# A minibinder against an AAA-type ATPase core domain

The target is an ATPase AAA-type core domain-containing protein from Psychromonas.

Target sequence: MLIVEYLSKSYHRFLPDLAEHANLKSRFLITLNGPSSSELSAIIGDINSLTNKSVQVSTAILDKETNQGVGEIFQKAKVSRDILLFSGADSLLEKRAGIRGSHDRDASFDLNELQKNIANHDGIVILATDKKQILTSSMSSKVNVLIRFPVADK

Starting binder sequence: SVKAEFDRLIKIAEERGLDYAVDFLKYYKEALDVDPIEALKQAVKNVKKPDKDIAKELLKILKANQ

A model of the two together, with the target as the first chain:
């Protein structure tokens, strides 16, 4: 797993490599580690501009408006070659997803299926977390790049 | 303190132009509240490349500065 800080020298070195990879039919998994809303919007803009591809944003938790299964999201992206982004992906990157909060029960239902689809998808997938966290050894071995965002009071 | 030791290692990595090592150290400083030497030893044992290679390089720098 490569670790780069947003807007660092490493980040600017990484972005052209992402643009090249976007034209390949190969799996590429990126984690955005706890961006703010403005940072998430900015990095999506960078990716759109450099790759010339749409970024399809879905939530890893309940999204009543789409009401789509994970399989349909990935099948659609296979045809369109859009980049997939899943927001609120914290439970996906943790060792164990709990349903301790009653509001999170639907996200827990999709975790295993989402992980299977990510593993088999021959395109770019982005997992954005709400919180900054260290990935498990299992997830660190599957993620190609983690983009970290600096603390506001640096 | 643990955070101060991370900052010392970050400064060494910056002075040596090790841009990925700087970002690696910042990640562990923010995500872990553990001794940086112990975090590096764990990284060498338990993580895959490229993080493993970065951790080995930092341990070499620490030994050379002792």
């Amino acid at each position: 797993m490569l670790i780069v800080e947003y807007l660092s020298k490493s980040y600017h070195r990484f972005l052209p490599d992402l643009a090249e990879h976007a034209n390949l039919k190969s799996r590429f998994l990126i984690t955005l580690n706890g961006p703010s809303s403005s940072e998430l919007s900015a990095i999506i803009g960078d990716i759109n501009s450099l790759t010339n591809k749409s970024v399809q944003v879905s939530t890893a938790i309940l999204d009543k408006e789409t009401n789509q299964g994970v399989g349909e999201i990935f099948q659609k992206a296979k045809v369109s070659r859009d980049i997939l982004l899943f927001s609120g992906a914290d439970s996906l990157l943790e060792k164990r997803a709990g349903i301790r909060g009653s509001h999170d029960r639907d996200a827990s239902f999709d975790l295993n299926e989402l992980q299977k689809n990510i593993a088999n998808h021959d395109g770019i997938v982005i997992l954005a977390t709400d919180k900054k966290q260290i990935l498990t050894s299992s997830m660190s071995s599957k993620v190609n790049v983690l983009i970290r965002f600096p603390v506001a009071d640096k | 303190s643990v955070k101060a030791e991370f900052d010392r290692l970050i400064k060494i990595a910056e002075e040596r132009g090790l841009d990925y090592a700087v970002d690696f150290l910042k990640y562990y400083k923010e995500a872990l509240d553990v001794d940086p030497i112990e975090a590096l030893k764990q990284a060498v044992k338990n993580v895959k490349k490229p993080d493993k290679d970065i951790a080995k390089e930092l341990l070499k720098i620490l030994k050379a500065n002792q």

All structures and binding effects described here are computational predictions, and none comes from an experiment.

## Binder positions 27, 28, 50 and 51

The first mutant combines Y to L at position 27 with P to M at position 50, and by the model it is far less likely to bind than the starting design. In that design, binder Y27 lies against target I3, I134 and L146 and hydrogen-bonds to the backbone of L135, while binder P50 rests on target M1 and L2. The mutant has no reliable bound arrangement. Leucine lacks both the reach and the hydroxyl of tyrosine, a plausible cause, but the two mutations cannot be separated here.

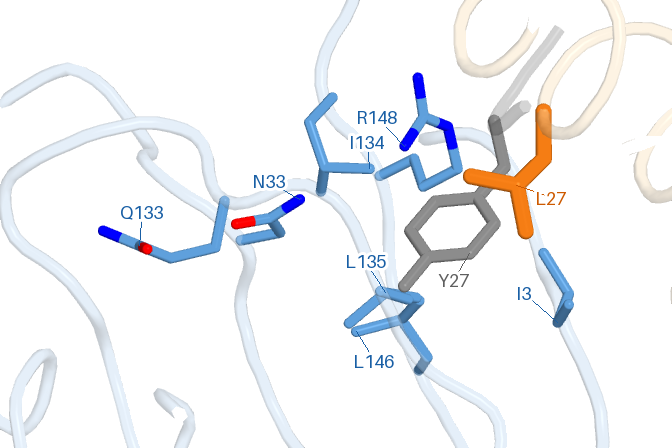
Y to L at position 27 near target I3, I134, L135 and L146, with the old side chain in gray, the new one in orange and target residues in blue. The close-ups each come from a single predicted structure, whose polar contacts are dashed; only those that persist from model to model count as bonds in the text.

Pairing Y to N at position 28 with D to I at position 51 is computed to be strongly unfavorable. Binder Y28 has no consistent contact with the target, and D51 touches only target M1, yet the model again cannot place the mutant with confidence. Such sparse contacts do not explain the loss, which may involve the binder's own fold. The starting design remains the incumbent.

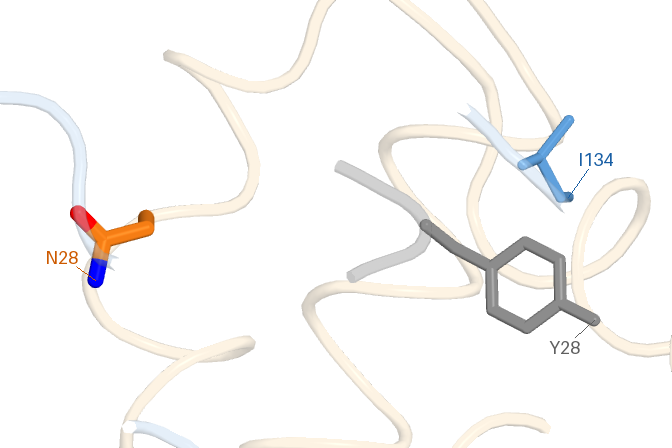
Y to N at position 28, overlaid on the earlier design's pose, with target I134.

## Around the target's first strand

F to Q at position 24 is predicted to be helpful, and this mutant becomes the incumbent. The phenylalanine on binder helix 2 only grazes target I3, whereas the glutamine packs against it. Binder Y27 now reaches target R148, and binder Y28 and V34 meet target I3 and I134 respectively, while P50 leaves target L2. A slimmer, flexible side chain may let the helix settle more closely along the strand.

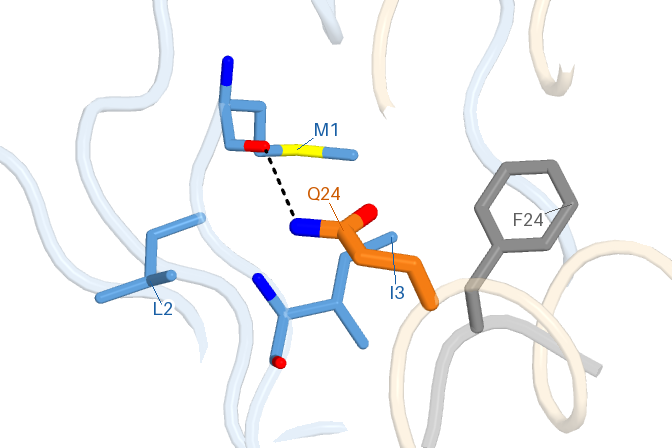
F to Q at position 24, beside target M1, L2 and I3.

With P to L at position 50, in helix 3, the binder is more likely to bind by the model, so this mutation is kept too. Neither side chain holds a steady target contact in this comparison, which suggests an indirect effect, perhaps because leucine fits a helix more readily than proline. Binder Q24 gains a hydrogen bond to the backbone of target I3, and the salt bridge from binder K26 to target E5 disappears.

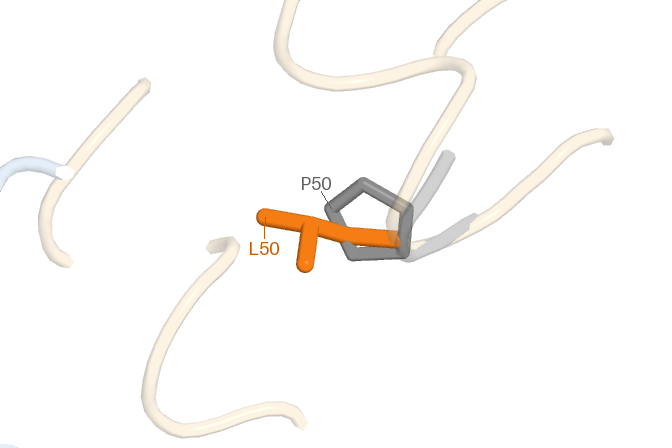
P to L at position 50, with no target residue near enough to draw.

D to Q at position 23 is predicted to be very harmful. Binder D23 packs against target V4 and E5 and hydrogen-bonds to S8, S10 and the E5 backbone. Glutamine keeps only the V4 contact, and neighboring Q24 trades its bond to the target I3 backbone for one to M1. Removing a negative charge near target E5 might look attractive, but the short carboxylate's hydrogen bonds seem to outweigh any repulsion.

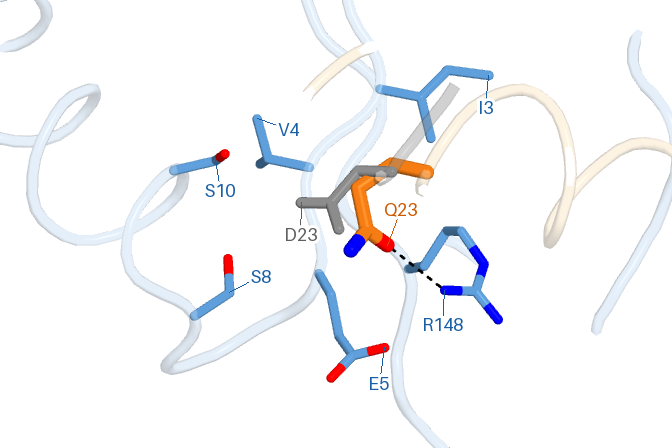
D to Q at position 23, among target V4, E5, S8 and S10.

## Helix 3 and the two ends of helix 2

P to K at position 36 is predicted to be harmless, with no clear benefit. This helix 3 position makes no lasting target contact as either proline or lysine, and the incumbent stays.

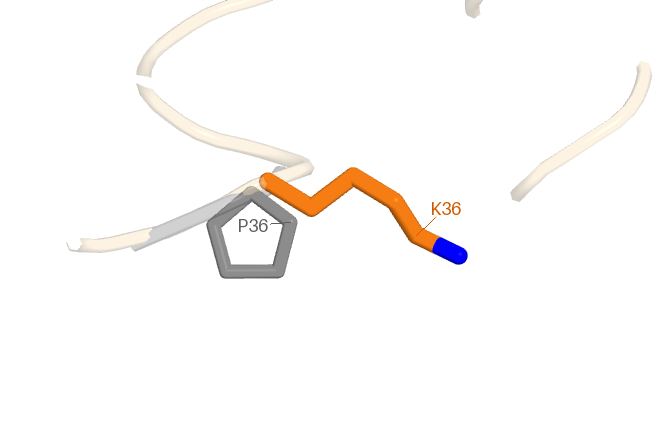
P to K at position 36, with no target residue in drawing range.

Together, Y to W at position 20 and E to D at position 30 make the design less likely to bind, by the model. Binder Y20 sits among target L2, V4, S10 and R13. Tryptophan keeps most of these neighbors and has a hydrogen bond to the S10 backbone, but loses V4. Binder position 30 forms a salt bridge with target R148 as either acid. The bulkier ring may fit poorly, though the shorter acid could also contribute.

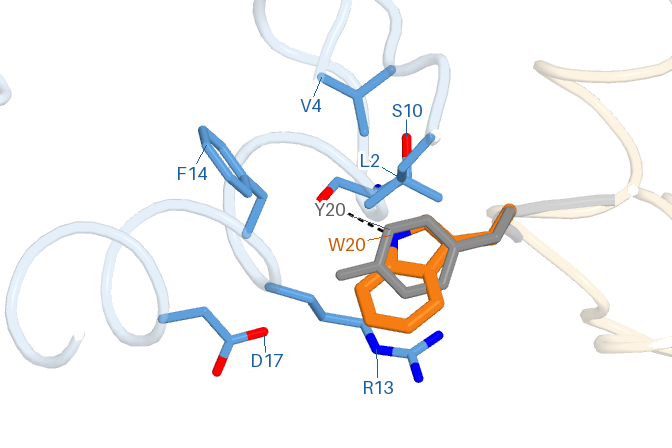
Y to W at position 20, with target L2, V4, S10 and R13.

P to K at position 36 returns alongside N to Y at position 46, a combination computed to be favorable. Binder K36 still has no steady target contact. Where N46 only brushes target M1, the tyrosine packs on M1 and S140 and hydrogen-bonds to the S140 backbone. Binder Q42 also meets target S137, and Q24 adds a bond to the target M1 backbone, while Y28 leaves target I3. Since the lysine alone made little difference, the tyrosine is the likely source of the gain, giving helix 3 its own hold on the target. Both mutations enter the incumbent.

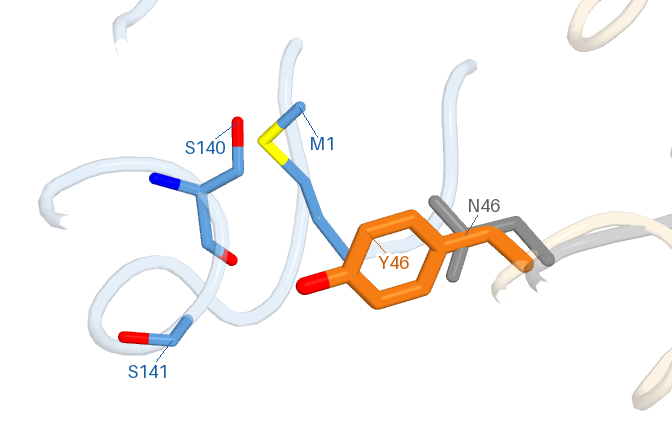
N to Y at position 46, next to target M1, S140 and S141.

## Helix 2 along the strand and the adjoining target helix

Q to V at position 24 is predicted to be harmful. In the incumbent, binder Q24 hydrogen-bonds to the backbone of both target M1 and I3. Valine still packs on I3 but has no polar group to make those bonds, and binder Y27 loses its contact with M1. Hydrophobic contact alone appears insufficient at this strand edge.

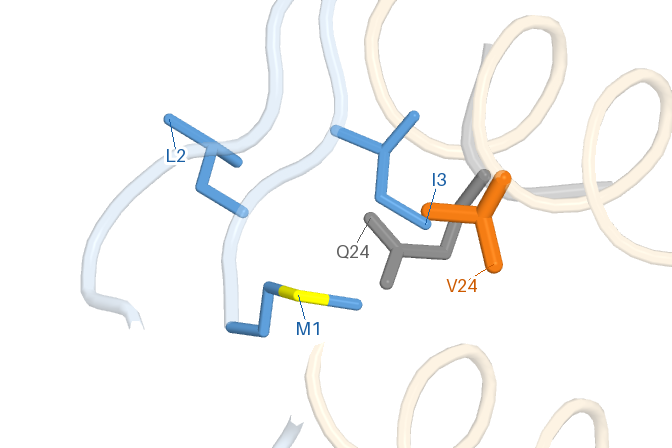
Q to V at position 24, facing target M1, L2 and I3.

The model finds D to P at position 19 with D to N at position 23 unfavorable. Binder D19 packs on target K9 and S10 and forms a salt bridge with R13, all of which proline gives up. N23 keeps a hydrogen bond to target S10 but shifts from V4, E5 and S8 toward I3, bonding to its backbone as binder Q24 lets go of it. Either lost acid could be responsible, and proline may also disturb the helix.

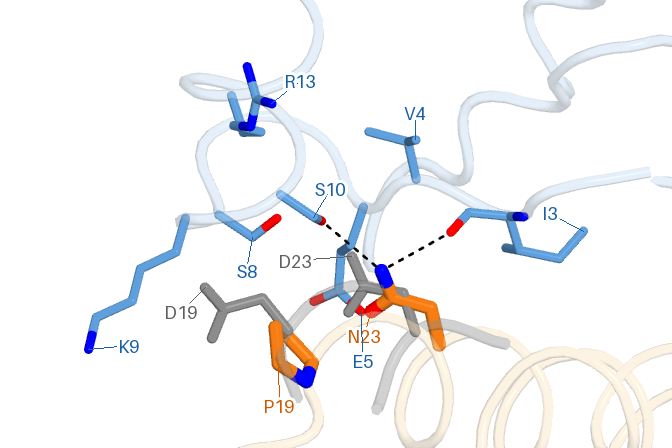
D to N at position 23 and D to P at position 19, with target I3, V4, E5, S8, K9, S10 and R13.

Q to K at position 24 leaves the binder far less likely to bind, by the model. Lysine packs on target I3 and bonds to the M1 backbone, but misses the I3 backbone. An amide can both donate and accept hydrogen bonds, whereas lysine only donates, which may account for this. Farther along the helix, binder D19 stops packing on target K9 and S10, and Y20 loses its bond to the target F14 backbone. The return of the salt bridge between binder K26 and target E5 does not compensate.

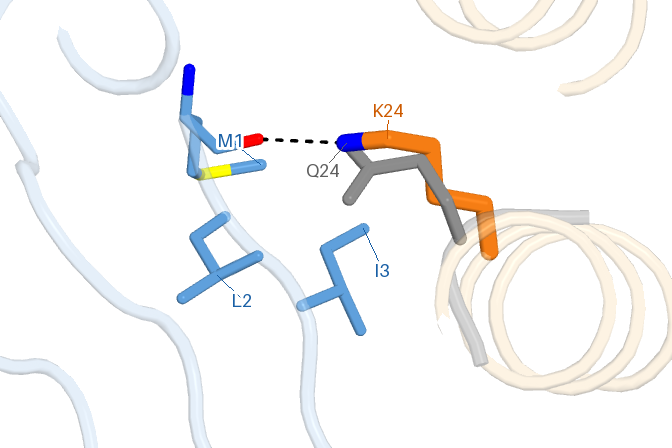
Q to K at position 24, alongside target M1, L2 and I3.

A mutant carrying Y to F at position 20 and D to E at position 23 is computed to be unfavorable. F20 preserves the packing on target L2, V4, S10 and R13 but, lacking a hydroxyl, drops the bond to the F14 backbone. The longer E23 reaches target I3 and makes a salt bridge with R148, while giving up the bonds to S8, S10 and the E5 backbone. Binder Q24 loses its bond to target I3 as well. The new salt bridge seems a poor trade, though the cost cannot be divided between the mutations.

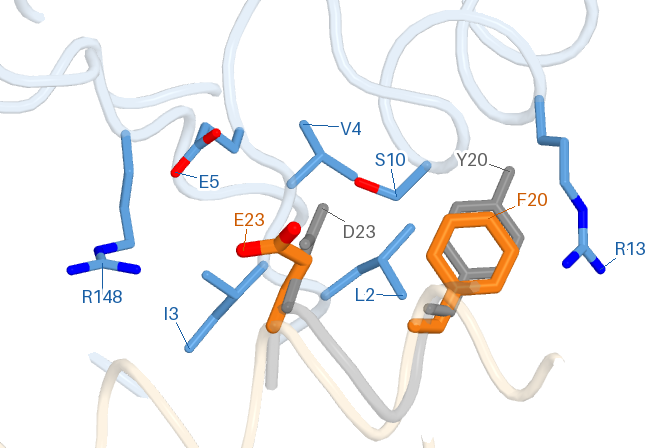
Y to F at position 20 and D to E at position 23, with target L2, V4, E5, S10, R13 and R148.

D to E at position 19 together with D to E at position 23 is predicted to do great harm. Binder E19 touches target K9 but loses S10 and the R13 salt bridge. E23 bonds to target S8 and the E5 backbone, but not to S10. Binder Y20 and Q24 also lose their bonds to the backbone of target F14 and I3 respectively. Both charges are preserved, so side-chain length appears to matter at one or both positions.

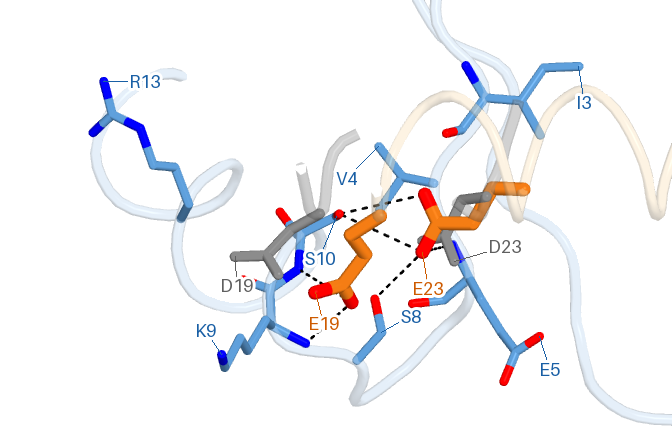
D to E at positions 23 and 19, near target V4, E5, S8, K9, S10 and R13.

For Q to Y at position 24, the computed effect is strongly unfavorable. Like lysine, tyrosine packs on target I3 and bonds to the M1 backbone but not to that of I3. Binder D19 loses target S10, Y20 loses its bond to target F14, and Q42 leaves target S137. The ring may be too bulky for the binder to sit closely, consistent with the earlier predicted gain from replacing phenylalanine.

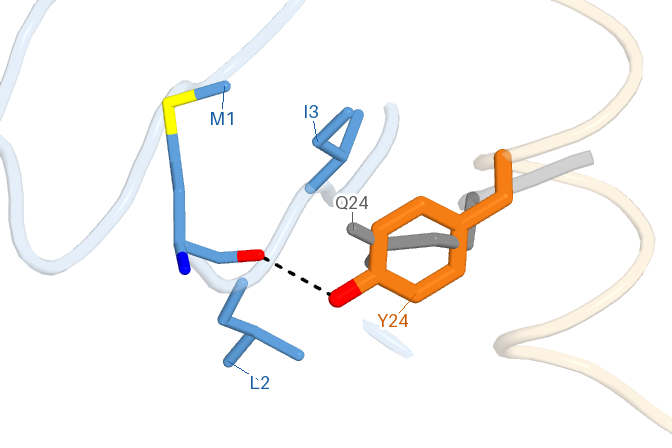
Q to Y at position 24, against target M1, L2 and I3.

By the model, Y to R at position 20 makes binding much less likely. Of the tyrosine's target partners, arginine retains only L2, losing V4, S10, R13 and F14. Binder D19 stops packing on target K9 and S10, and D23 loses its bond to the target E5 backbone. New contacts, including binder E38 with target K95, do not make up for this. Arginine probably fills the ring's space poorly, and it brings positive charge to a site beside target R13.

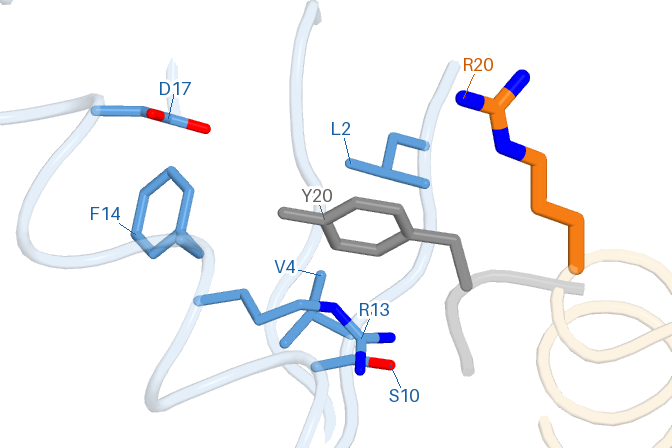
Y to R at position 20, with target L2, V4, S10, R13 and F14.

## The target surface from I134 to R148

E to T at position 38 is computed to be essentially neutral, and the incumbent is unchanged. Either side chain on binder helix 3 only skims target S137, so there seems to be little to gain or lose.

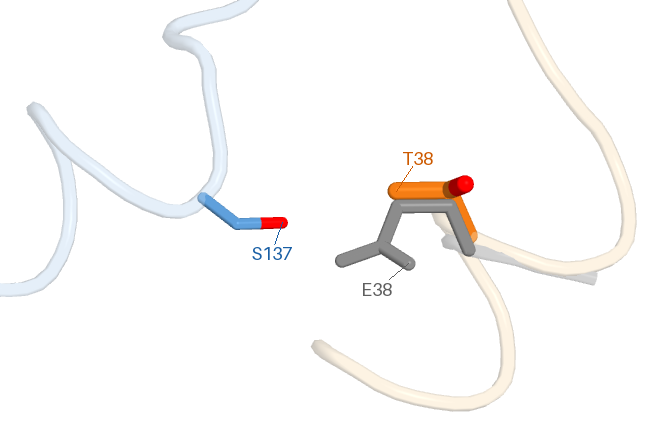
E to T at position 38, near target S137.

Y to V at position 27 is predicted to be severely harmful. In the incumbent, binder Y27 spans target M1, I3, I134, L146 and R148 and hydrogen-bonds to the L135 backbone. With valine, no dependable complex emerges. This single mutation shows the predicted importance of the tyrosine and fits the earlier leucine result: a smaller aliphatic side chain probably cannot fill this site, and it offers no hydrogen bond.

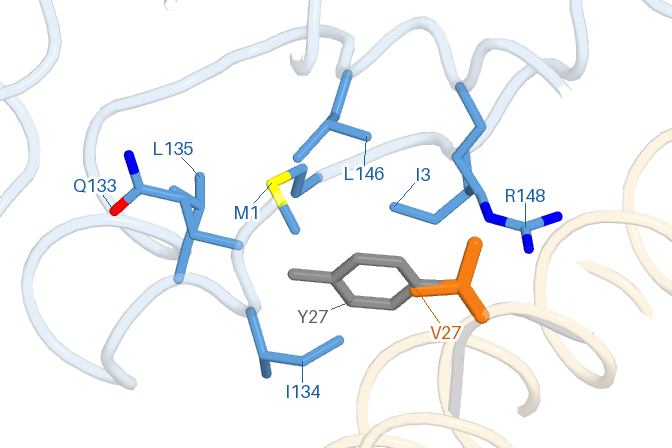
Y to V at position 27, overlaid on the earlier design's pose, with target M1, I3, I134, L135, L146 and R148.

## What the target wants from a binder

The best design carries F to Q at position 24, P to K at position 36, N to Y at position 46 and P to L at position 50. By the model it is far more likely to bind than the starting design, and its interface is predicted with confidence.

Final binder sequence: SVKAEFDRLIKIAEERGLDYAVDQLKYYKEALDVDKIEALKQAVKYVKKLDKDIAKELLKILKANQ

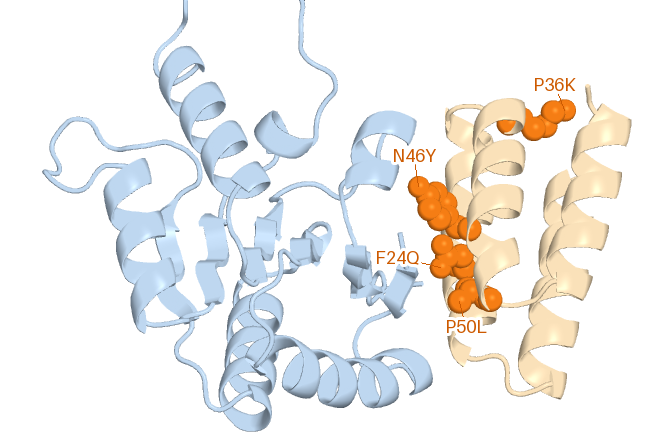
The final complex, with the target in pale blue, the binder in pale orange and the side chains that differ from the start as orange spheres.

The predictions favor a helix laid along the target's first strand, with tyrosines that combine packing with hydrogen bonds to target backbone. Binder Y27 covers the hydrophobic patch of target I3, I134 and L146 and bonds to L135. Y20 lies over target L2 and V4 and bonds to F14. From helix 3, Y46 adds a similar attachment at target M1 and S140.

Between Y20 and Y27, the model prefers polar side chains of the right length: aspartate at binder position 23 for target S8, S10 and the E5 backbone, and glutamine at 24 for the backbone of target M1 and I3. Binder D19 and E30 pair with target R13 and R148, although neither was mutated alone. Binder A31 and V34 on target I134, Q42 on target S137 and, in the final model, L50 on target L2 complete the interface. Binder positions 36 and 38 tolerate the substitutions tried.

The predictions argue against a small aliphatic residue at binder position 27, arginine at 20, a longer side chain at 23, and valine, lysine or an aromatic ring at 24. They also argue against trading the hydrogen bonds along the strand for an extra salt bridge.